# Side-chain swaps in a minibinder against MraZ

The target is the transcriptional regulator MraZ from Berkelbacteria bacterium.

Target sequence: MFVGEYTHTIDPKGRLAVPYRMRAELADGAIVTRGMDGCLALYTKTEWAALASRVANLPLSDAKARRFARFFLAGAAEVEFDKQGRILIPAPLRSYAELGATIIVAGVYNRIELWSAARWAASTKDVKPEEDLEGLAI

Starting binder sequence: DEEEENESKDEYIDALIEKLQERLDEEGFPEHKELITVILVILLFELFPSGDPNEESYKAFFQDFKKFIKELGDDLSEDEVDEIVAILKDILVS

Modelled complex:
């Protein structure tokens, strides 16, 4: 499982040093995808396989549904850690999420989300820190 | 524990899909049910992997569901999108 919010940098080539606490579960590689909210989602291979299998096995006769399912599945990229604990985020995905040099890495249990700082601020704008902490501290 | 939890999640998702498709056929949205199903599966995977979702998680889920139905079901009116969202709310609450 993945928890925590981290501010990290991505280098000019698109390499992100994954927070140390998250690396163990990603040691065998990871899948980075487009997130539904204009972020990126980073899954373990096991979690990605569960989601992808569910989508891929839907009995889809409608062309629009098949096109969306294919777009979702094919938009994912396998990434592996280099010796320095970094992964390369493909340029099309960095463009989709508008990732600048500073990004937010958020553990959301079954996945890691990668956000531009601007989009993260916008996505949490209506959530007060004290309310958010009280909801989590139960 | 994880294997048993995943099986229960799969059964729950399957039941939701079945109910949704039946309701969409009944309520006059048979042409959209497969697209709506794909959207549901992706968003449910995000909603239920951790503990009991709180009120804010459900609010975010329905906002995203409405957004993607509207964007991807571009032949649906705003009233029709609202009807589809209401169908899913009824299924999830019941």
């Amino acid at each position: 499982m993945f928890v925590g919010e981290y501010t990290h940098t991505i280098d000019p080539k698109g390499r992100l040093a994954v927070p140390y606490r998250m690396r163990a579960e990603l040691a065998d590689g990871a899948i980075v995808t487009r997130g539904m909210d204009g972020c990126l989602a980073l899954y373990t291979k096991t979690e990605w396989a569960a989601l992808a299998s569910r989508v891929a096995n839907l009995p889809l006769s409608d062309a629009k549904a098949r096109r969306f399912a294919r777009f979702f599945l094919a938009g994912a990229a396998e990434v592996e850690f280099d010796k320095q604990g970094r992964i390369l985020i493909p340029a099309p995905l960095r463009s989709y999420a508008e990732l600048g040099a500073t990004i937010i890495v958020a553990g959301v249990y079954n996945r890691i989300e990668l956000w531009s700082a601007a989009r993260w601020a916008a996505s949490t704008k209506d959530v007060k820190p004290e309310e958010d902490l009280e909801g989590l501290a139960i | 524990d994880e294997e048993e939890e995943n099986e229960s999640k799969d059964e729950y998702i399957d039941a939701l899909i079945e109910k949704l498709q039946e309701r969409l056929d009944e309520e006059g949205f048979p042409e959209h049910k497969e697209l709506i199903t794909v959207i549901l599966v992706i968003l449910l995977f995000e909603l239920f992997p951790s503990g009991d979702p709180n009120e804010e998680s459900y609010k975010a889920f329905f906002q995203d569901f409405k957004k993607f139905i509207k964007e991807l079901g571009d032949d649906l009116s705003e009233d029709e999108v609202d009807e589809i969202v209401a169908i899913l709310k009824d299924i999830l609450v019941s």

Every structure described here, and every gain, loss or tie, is a computational estimate rather than a measurement.

## Trial 1: A60R

When introduced into the starting binder, A60R has no appreciable effect on predicted binding. A60, in helix 3, has no steady contact with the target. The arginine forms no salt bridge and lies near the like charge of target R111, while binder P49 loses its contact with target N110. The starting design remains the parent, the design on which the next swaps are made.

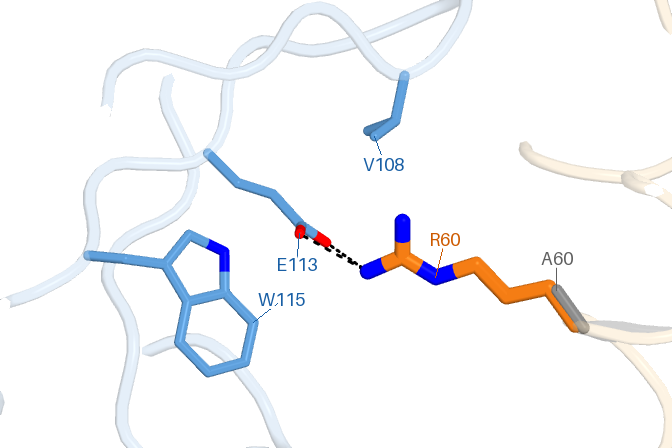
A60R near target V108, E113 and W115, with the old binder laid onto the new pose, the old side chain gray, the new one orange and target residues blue. Each close-up shows one of several predicted models, with close polar atoms joined by dashes; the discussion ignores those that don't recur across predictions.

## Trial 2: D64Y and D74W

With D64Y and D74W, modelled target engagement is comparable to the parent's. In helix 3, tyrosine replaces an acid close to target D37 and rests against that residue. The tryptophan, in a loop, gives up the salt bridge from D74 to target K64 and finds no lasting partner. The pose also shifts. Relief of repulsion may offset the lost ion pair, and the parent stays.

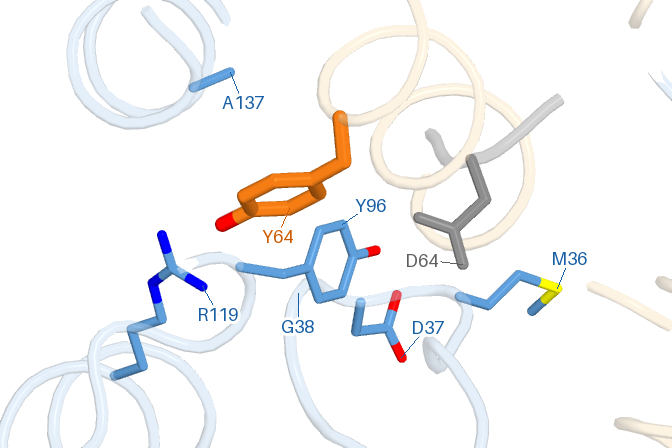
D64Y near target M36, D37 and G38, with the old binder laid onto the new pose.

## Trial 3: E34L, L43F and E46F

For E34L, L43F and E46F together, the prediction is sharply reduced binding. All lie in helix 2. In the parent, E34 hydrogen-bonds to the target loop at S61 and D62, L43 lies against target M36, and E46 against target R111. The variant cannot be placed reliably, so the loss cannot be traced to any one contact. The swaps are dropped.

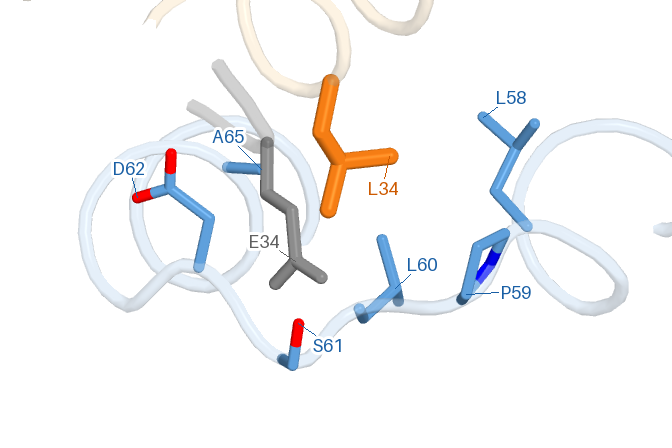
E34L beside target L60, S61 and D62.

## Trial 4: I13D and E34H

The binder carrying I13D and E34H underperforms the parent in predicted binding. I13D puts a charge where helix 1 makes a nonpolar contact with target R54, and E34H removes the carboxylate suited to accepting hydrogen bonds from the target backbone. Either could matter, but the pose is too uncertain to say. Neither is kept.

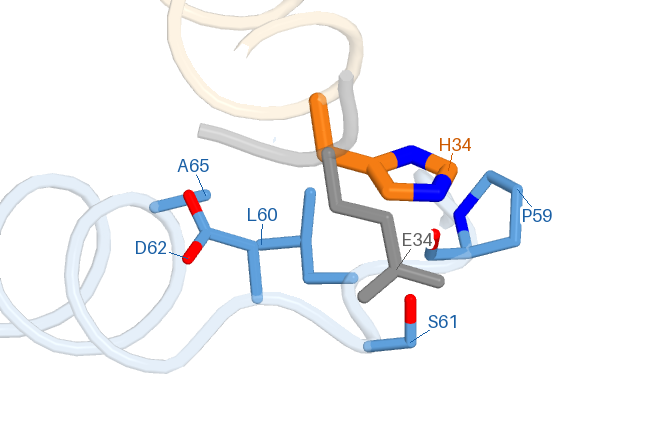
E34H beside target L60, S61 and D62.

## Trial 5: A60R and F68Q

The variant with A60R and F68Q is predicted to be affinity-enhancing. Both swaps are in helix 3. Glutamine keeps the phenylalanine's contact with target M36 and adds a hydrogen bond to its backbone. R60, though still near target R111, now forms salt bridges with target D37 and E113. Since A60R alone was neutral, the glutamine probably matters, either directly or by helping the arginine reach these acids. This variant becomes the parent.

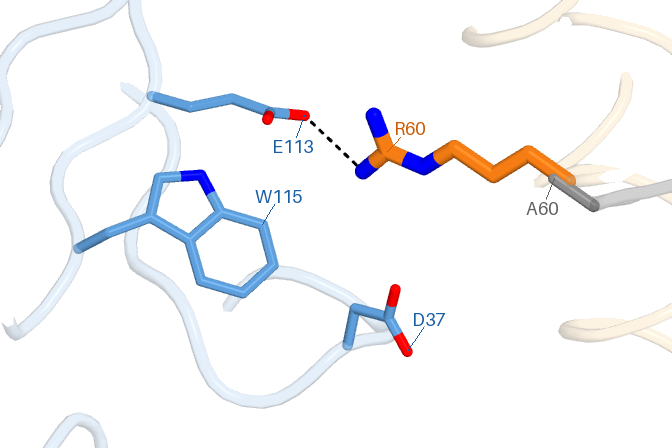
A60R with target D37, E113 and W115.

## Trial 6: D10E, E11K and P49V

D10E, E11K and P49V are likely a setback for predicted binding. In helix 1, D10 holds target R54 through a salt bridge and a backbone hydrogen bond. The longer glutamate keeps neither, and binder I13 also leaves R54. Position 11 has no steady contact before or after, while valine in the loop at 49 retains target N110 but loses Y109. Release of R54 is a plausible cause, and the parent is unchanged.

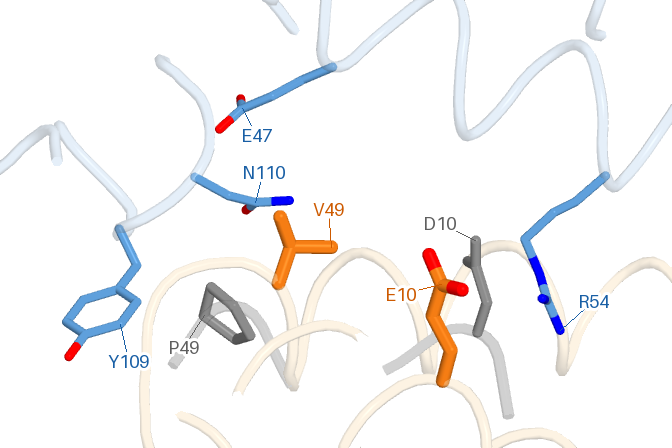
P49V and D10E with target E47, R54, Y109 and N110.

## Trial 7: K9R

Introducing K9R leaves computed binding about where it was. The helix 1 lysine only grazes target E47 and N110, whereas arginine forms a salt bridge with E47. Binder F45 meanwhile loses contact with target Y43. A new ion pair need not bring a net gain, and this one is not carried forward.

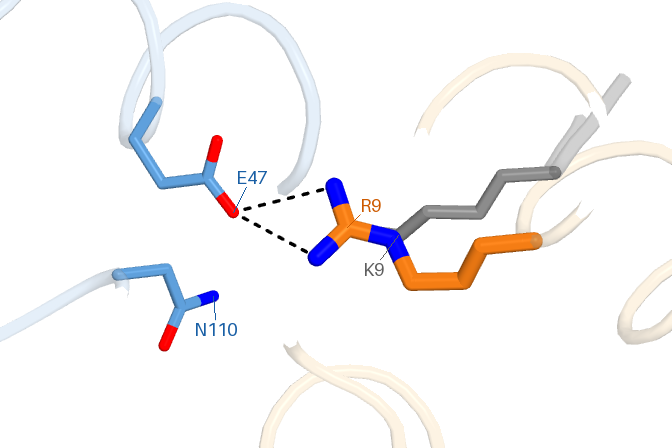
K9R with target E47 and N110.

## Trial 8: E31R, I42Y and E46Q

With E31R, I42Y and E46Q, modelled engagement falls far below the parent's. In helix 2, position 31 loses its faint contact with target D62, and Q46 adds hydrogen bonds to target Y43 and R111. Tyrosine occupies the site of I42 among target M36, F68 and F72, also reaching L51 and the backbone of R34.

Nearby, binder L35 loses target F68, and V38 trades target L60 and A69 for V55 and A65. The larger ring may disturb the hydrophobic fit, although no swap is isolated. All are discarded.

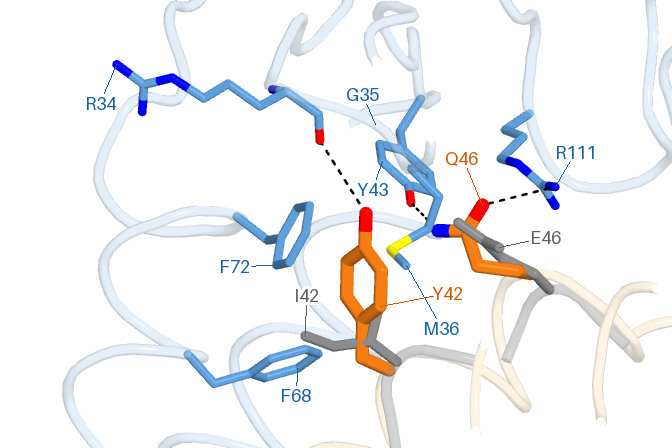
I42Y and E46Q with target R34, M36, Y43, F68, F72 and R111.

## Trial 9: D10Q and Q68V

The prediction for D10Q with Q68V is weaker binding. Neutral Q10 still hydrogen-bonds to target R54 but cannot form a salt bridge. V68 touches target M36 and F68 but has no polar group for the M36 backbone. Salt bridges gained elsewhere apparently fail to compensate, and the parent stands.

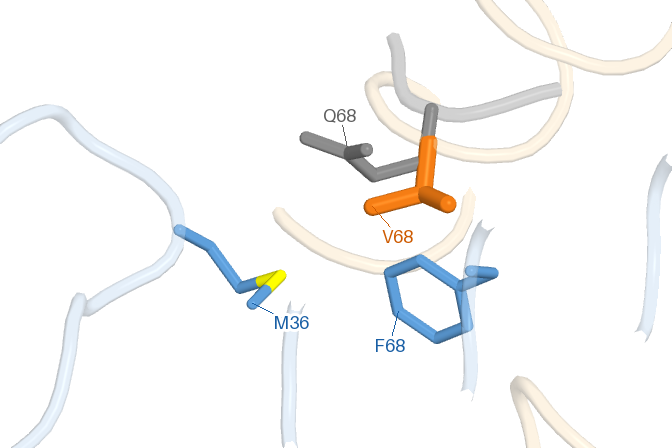
Q68V with target M36 and F68.

## Trial 10: E34A, V38L and D64L

Carrying E34A, V38L and D64L, the binder is predicted to bind less well than the parent. Alanine touches target L60 but forfeits the hydrogen bonds to S61 and D62. The bulkier L38, in helix 2, gains target V55 and A65 and loses L60, while L64 removes the like charge beside target D37. The lost hydrogen bonds or the altered packing may outweigh that relief. The swaps are set aside.

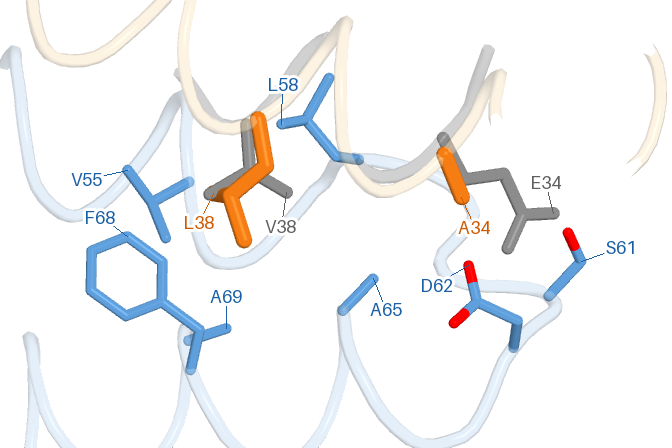
V38L and E34A with target V55, L58, S61, D62, F68 and A69.

## Trial 11: F45L

F45L is predicted to lower affinity greatly. The phenylalanine, in helix 2, spans target Y43, E47, A50 and L51. Leucine keeps only L51 of these and adds a backbone hydrogen bond to target N110, while binder R60 loses its salt bridge with target D37. This lone swap suggests that the site needs the breadth of the ring as well as hydrophobicity. F45 stays.

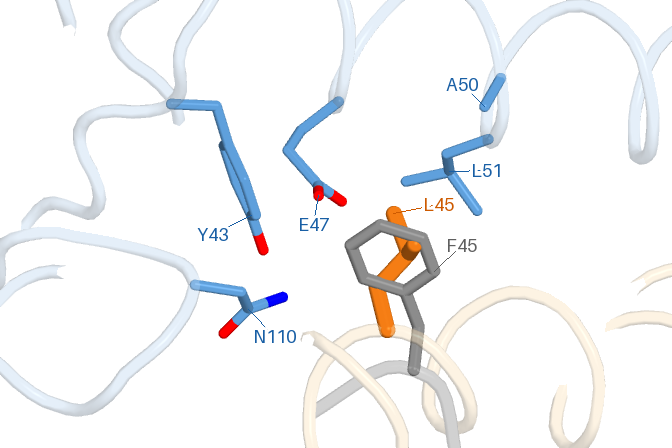
F45L with target Y43, E47, A50, L51 and N110.

## Trial 12: E46N

E46N is likely an improvement in modelled binding. Glutamate lies against target R111 and takes part in a backbone hydrogen bond with it. Asparagine stays against R111 but hydrogen-bonds to target Y43 and N110 instead, and binder I42 gains target V55. A short amide, able both to donate and to accept hydrogen bonds, seems to suit this polar spot. The variant becomes the parent.

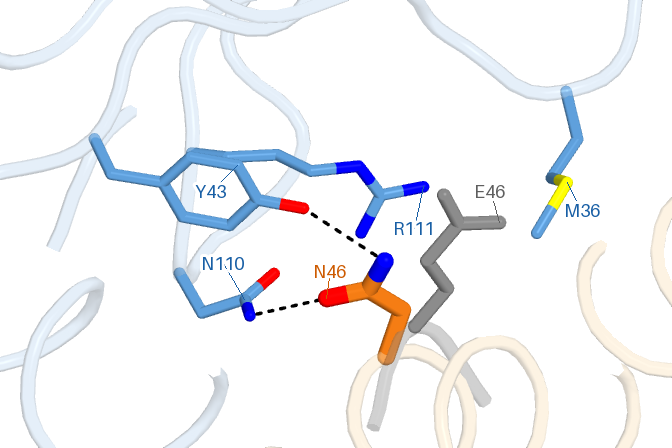
E46N with target M36, Y43, N110 and R111.

## Trial 13: N46F and K67R

Introduced together, N46F and K67R severely impair predicted binding. Phenylalanine exchanges the asparagine's hydrogen bonds for packing against target T33, M36, Y43, W48 and F72. In helix 3, R67 loses the lysine's marginal contacts around target D37. The pose shifts, parting binder I42 from target M36 and L35 from target F68. As trial 3 also included F46, the ring is the likelier cause, though it is never tried alone. The parent is retained.

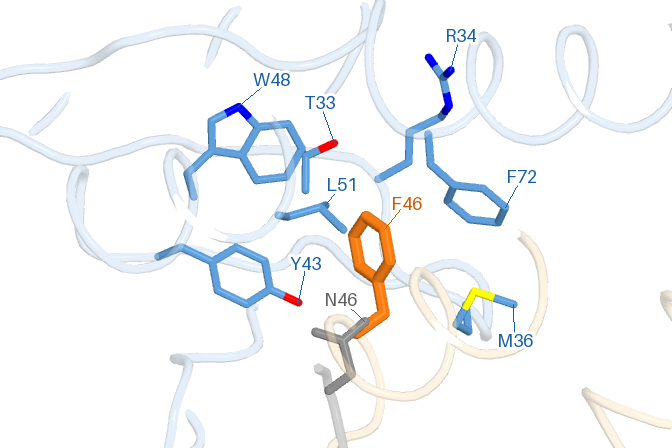
N46F with target T33, M36, Y43, W48 and F72, with the old binder laid onto the new pose.

## Trial 14: P49A

With P49A, computed engagement improves over the parent's. In the loop after helix 2, proline touches target Y109 and N110, and alanine touches only N110. The contacts do not explain the gain. A small residue with a freer backbone may let the loop settle better. P49A is carried forward.

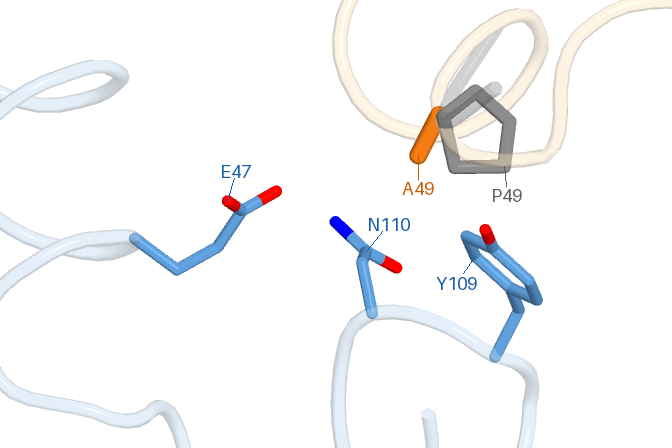
P49A with target E47, Y109 and N110.

## Trial 15: N6R, E55V and V93W

For N6R, E55V and V93W, the prediction is enhanced binding. None of the old side chains has a steady target contact. R6, in helix 1, now forms a salt bridge with target E47, and V55, in helix 3, meets target I138. W93, in helix 4, lies across target D132, L133, E134 and L136, while binder F62, K66 and K89 also engage D132. Recruiting the target's C-terminal segment plausibly helps, but the credit cannot be divided. This variant becomes the parent.

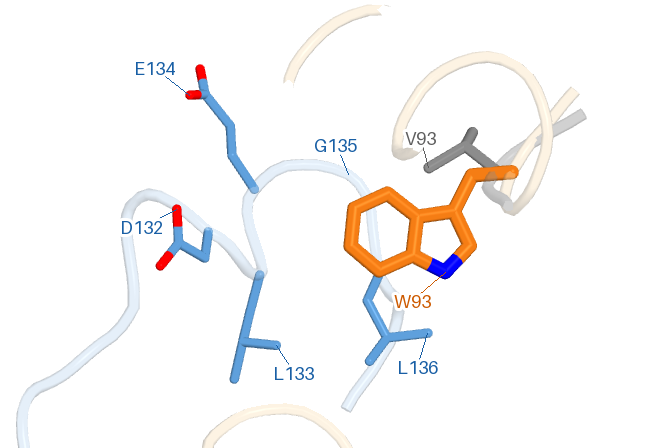
V93W with target D132, L133, E134 and L136.

## Trial 16: K9R, L40A and K66R

The binder carrying K9R, L40A and K66R roughly matches the parent in predicted binding. Positions 9, in helix 1, and 40, in helix 2, have no steady target contact before or after. In helix 3, arginine preserves the lysine's salt bridge with target D132. Little changes at the interface, and the parent stays.

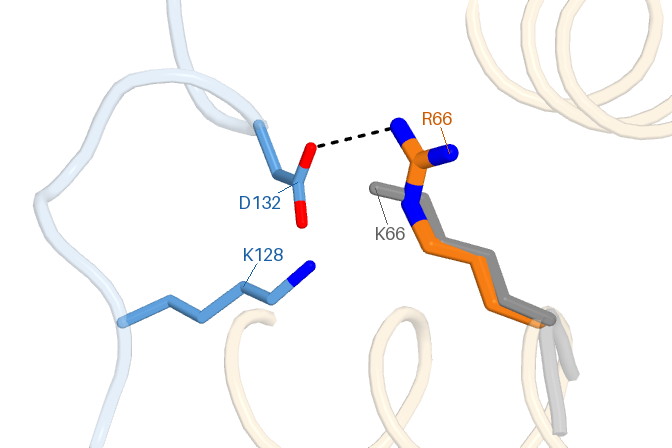
K66R with target K128 and D132.

## The resulting design

The best design overall comes from trial 15 and carries N6R, E46N, P49A, E55V, A60R, F68Q and V93W. Its interface is modelled with confidence, and its predicted binding is far better than that of the starting design.

Final binder sequence: DEEEERESKDEYIDALIEKLQERLDEEGFPEHKELITVILVILLFNLFASGDPNVESYKRFFQDFKKQIKELGDDLSEDEVDEIVAILKDILWS

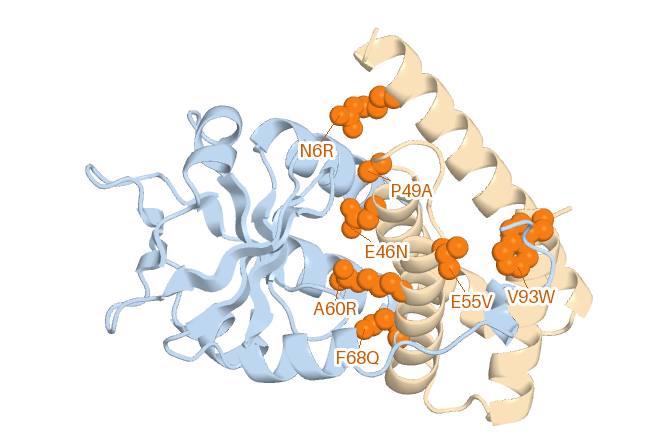
The final complex, with the target pale blue, the binder pale orange and side chains that differ from the start as orange spheres.

## What this target wants from a binder

The predictions favor a hydrophobic face on helix 2, with aliphatic L35, V38 and I42 against the target surface around L58, F68 and F72, and an aromatic ring at 45 over target A50 and L51. Around this core they favor well-matched polar groups: aspartate at 10 for target R54, glutamate at 34 for the target's S61–D62 loop, and asparagine at 46 for target Y43 and N110. Alanine is preferred at 49.

Other features are supported only in combination. Arginine at 60 and glutamine at 68 engage target M36, D37 and E113. Arginine at 6 pairs with target E47, alongside valine at 55 and tryptophan at 93 on the target's C-terminal segment.

The clearest change to avoid is shrinking F45 to leucine. Variants that enlarge 38 or 42, put phenylalanine at 46, or replace D10 or E34 also fare worse in the predictions, though each carries other swaps as well.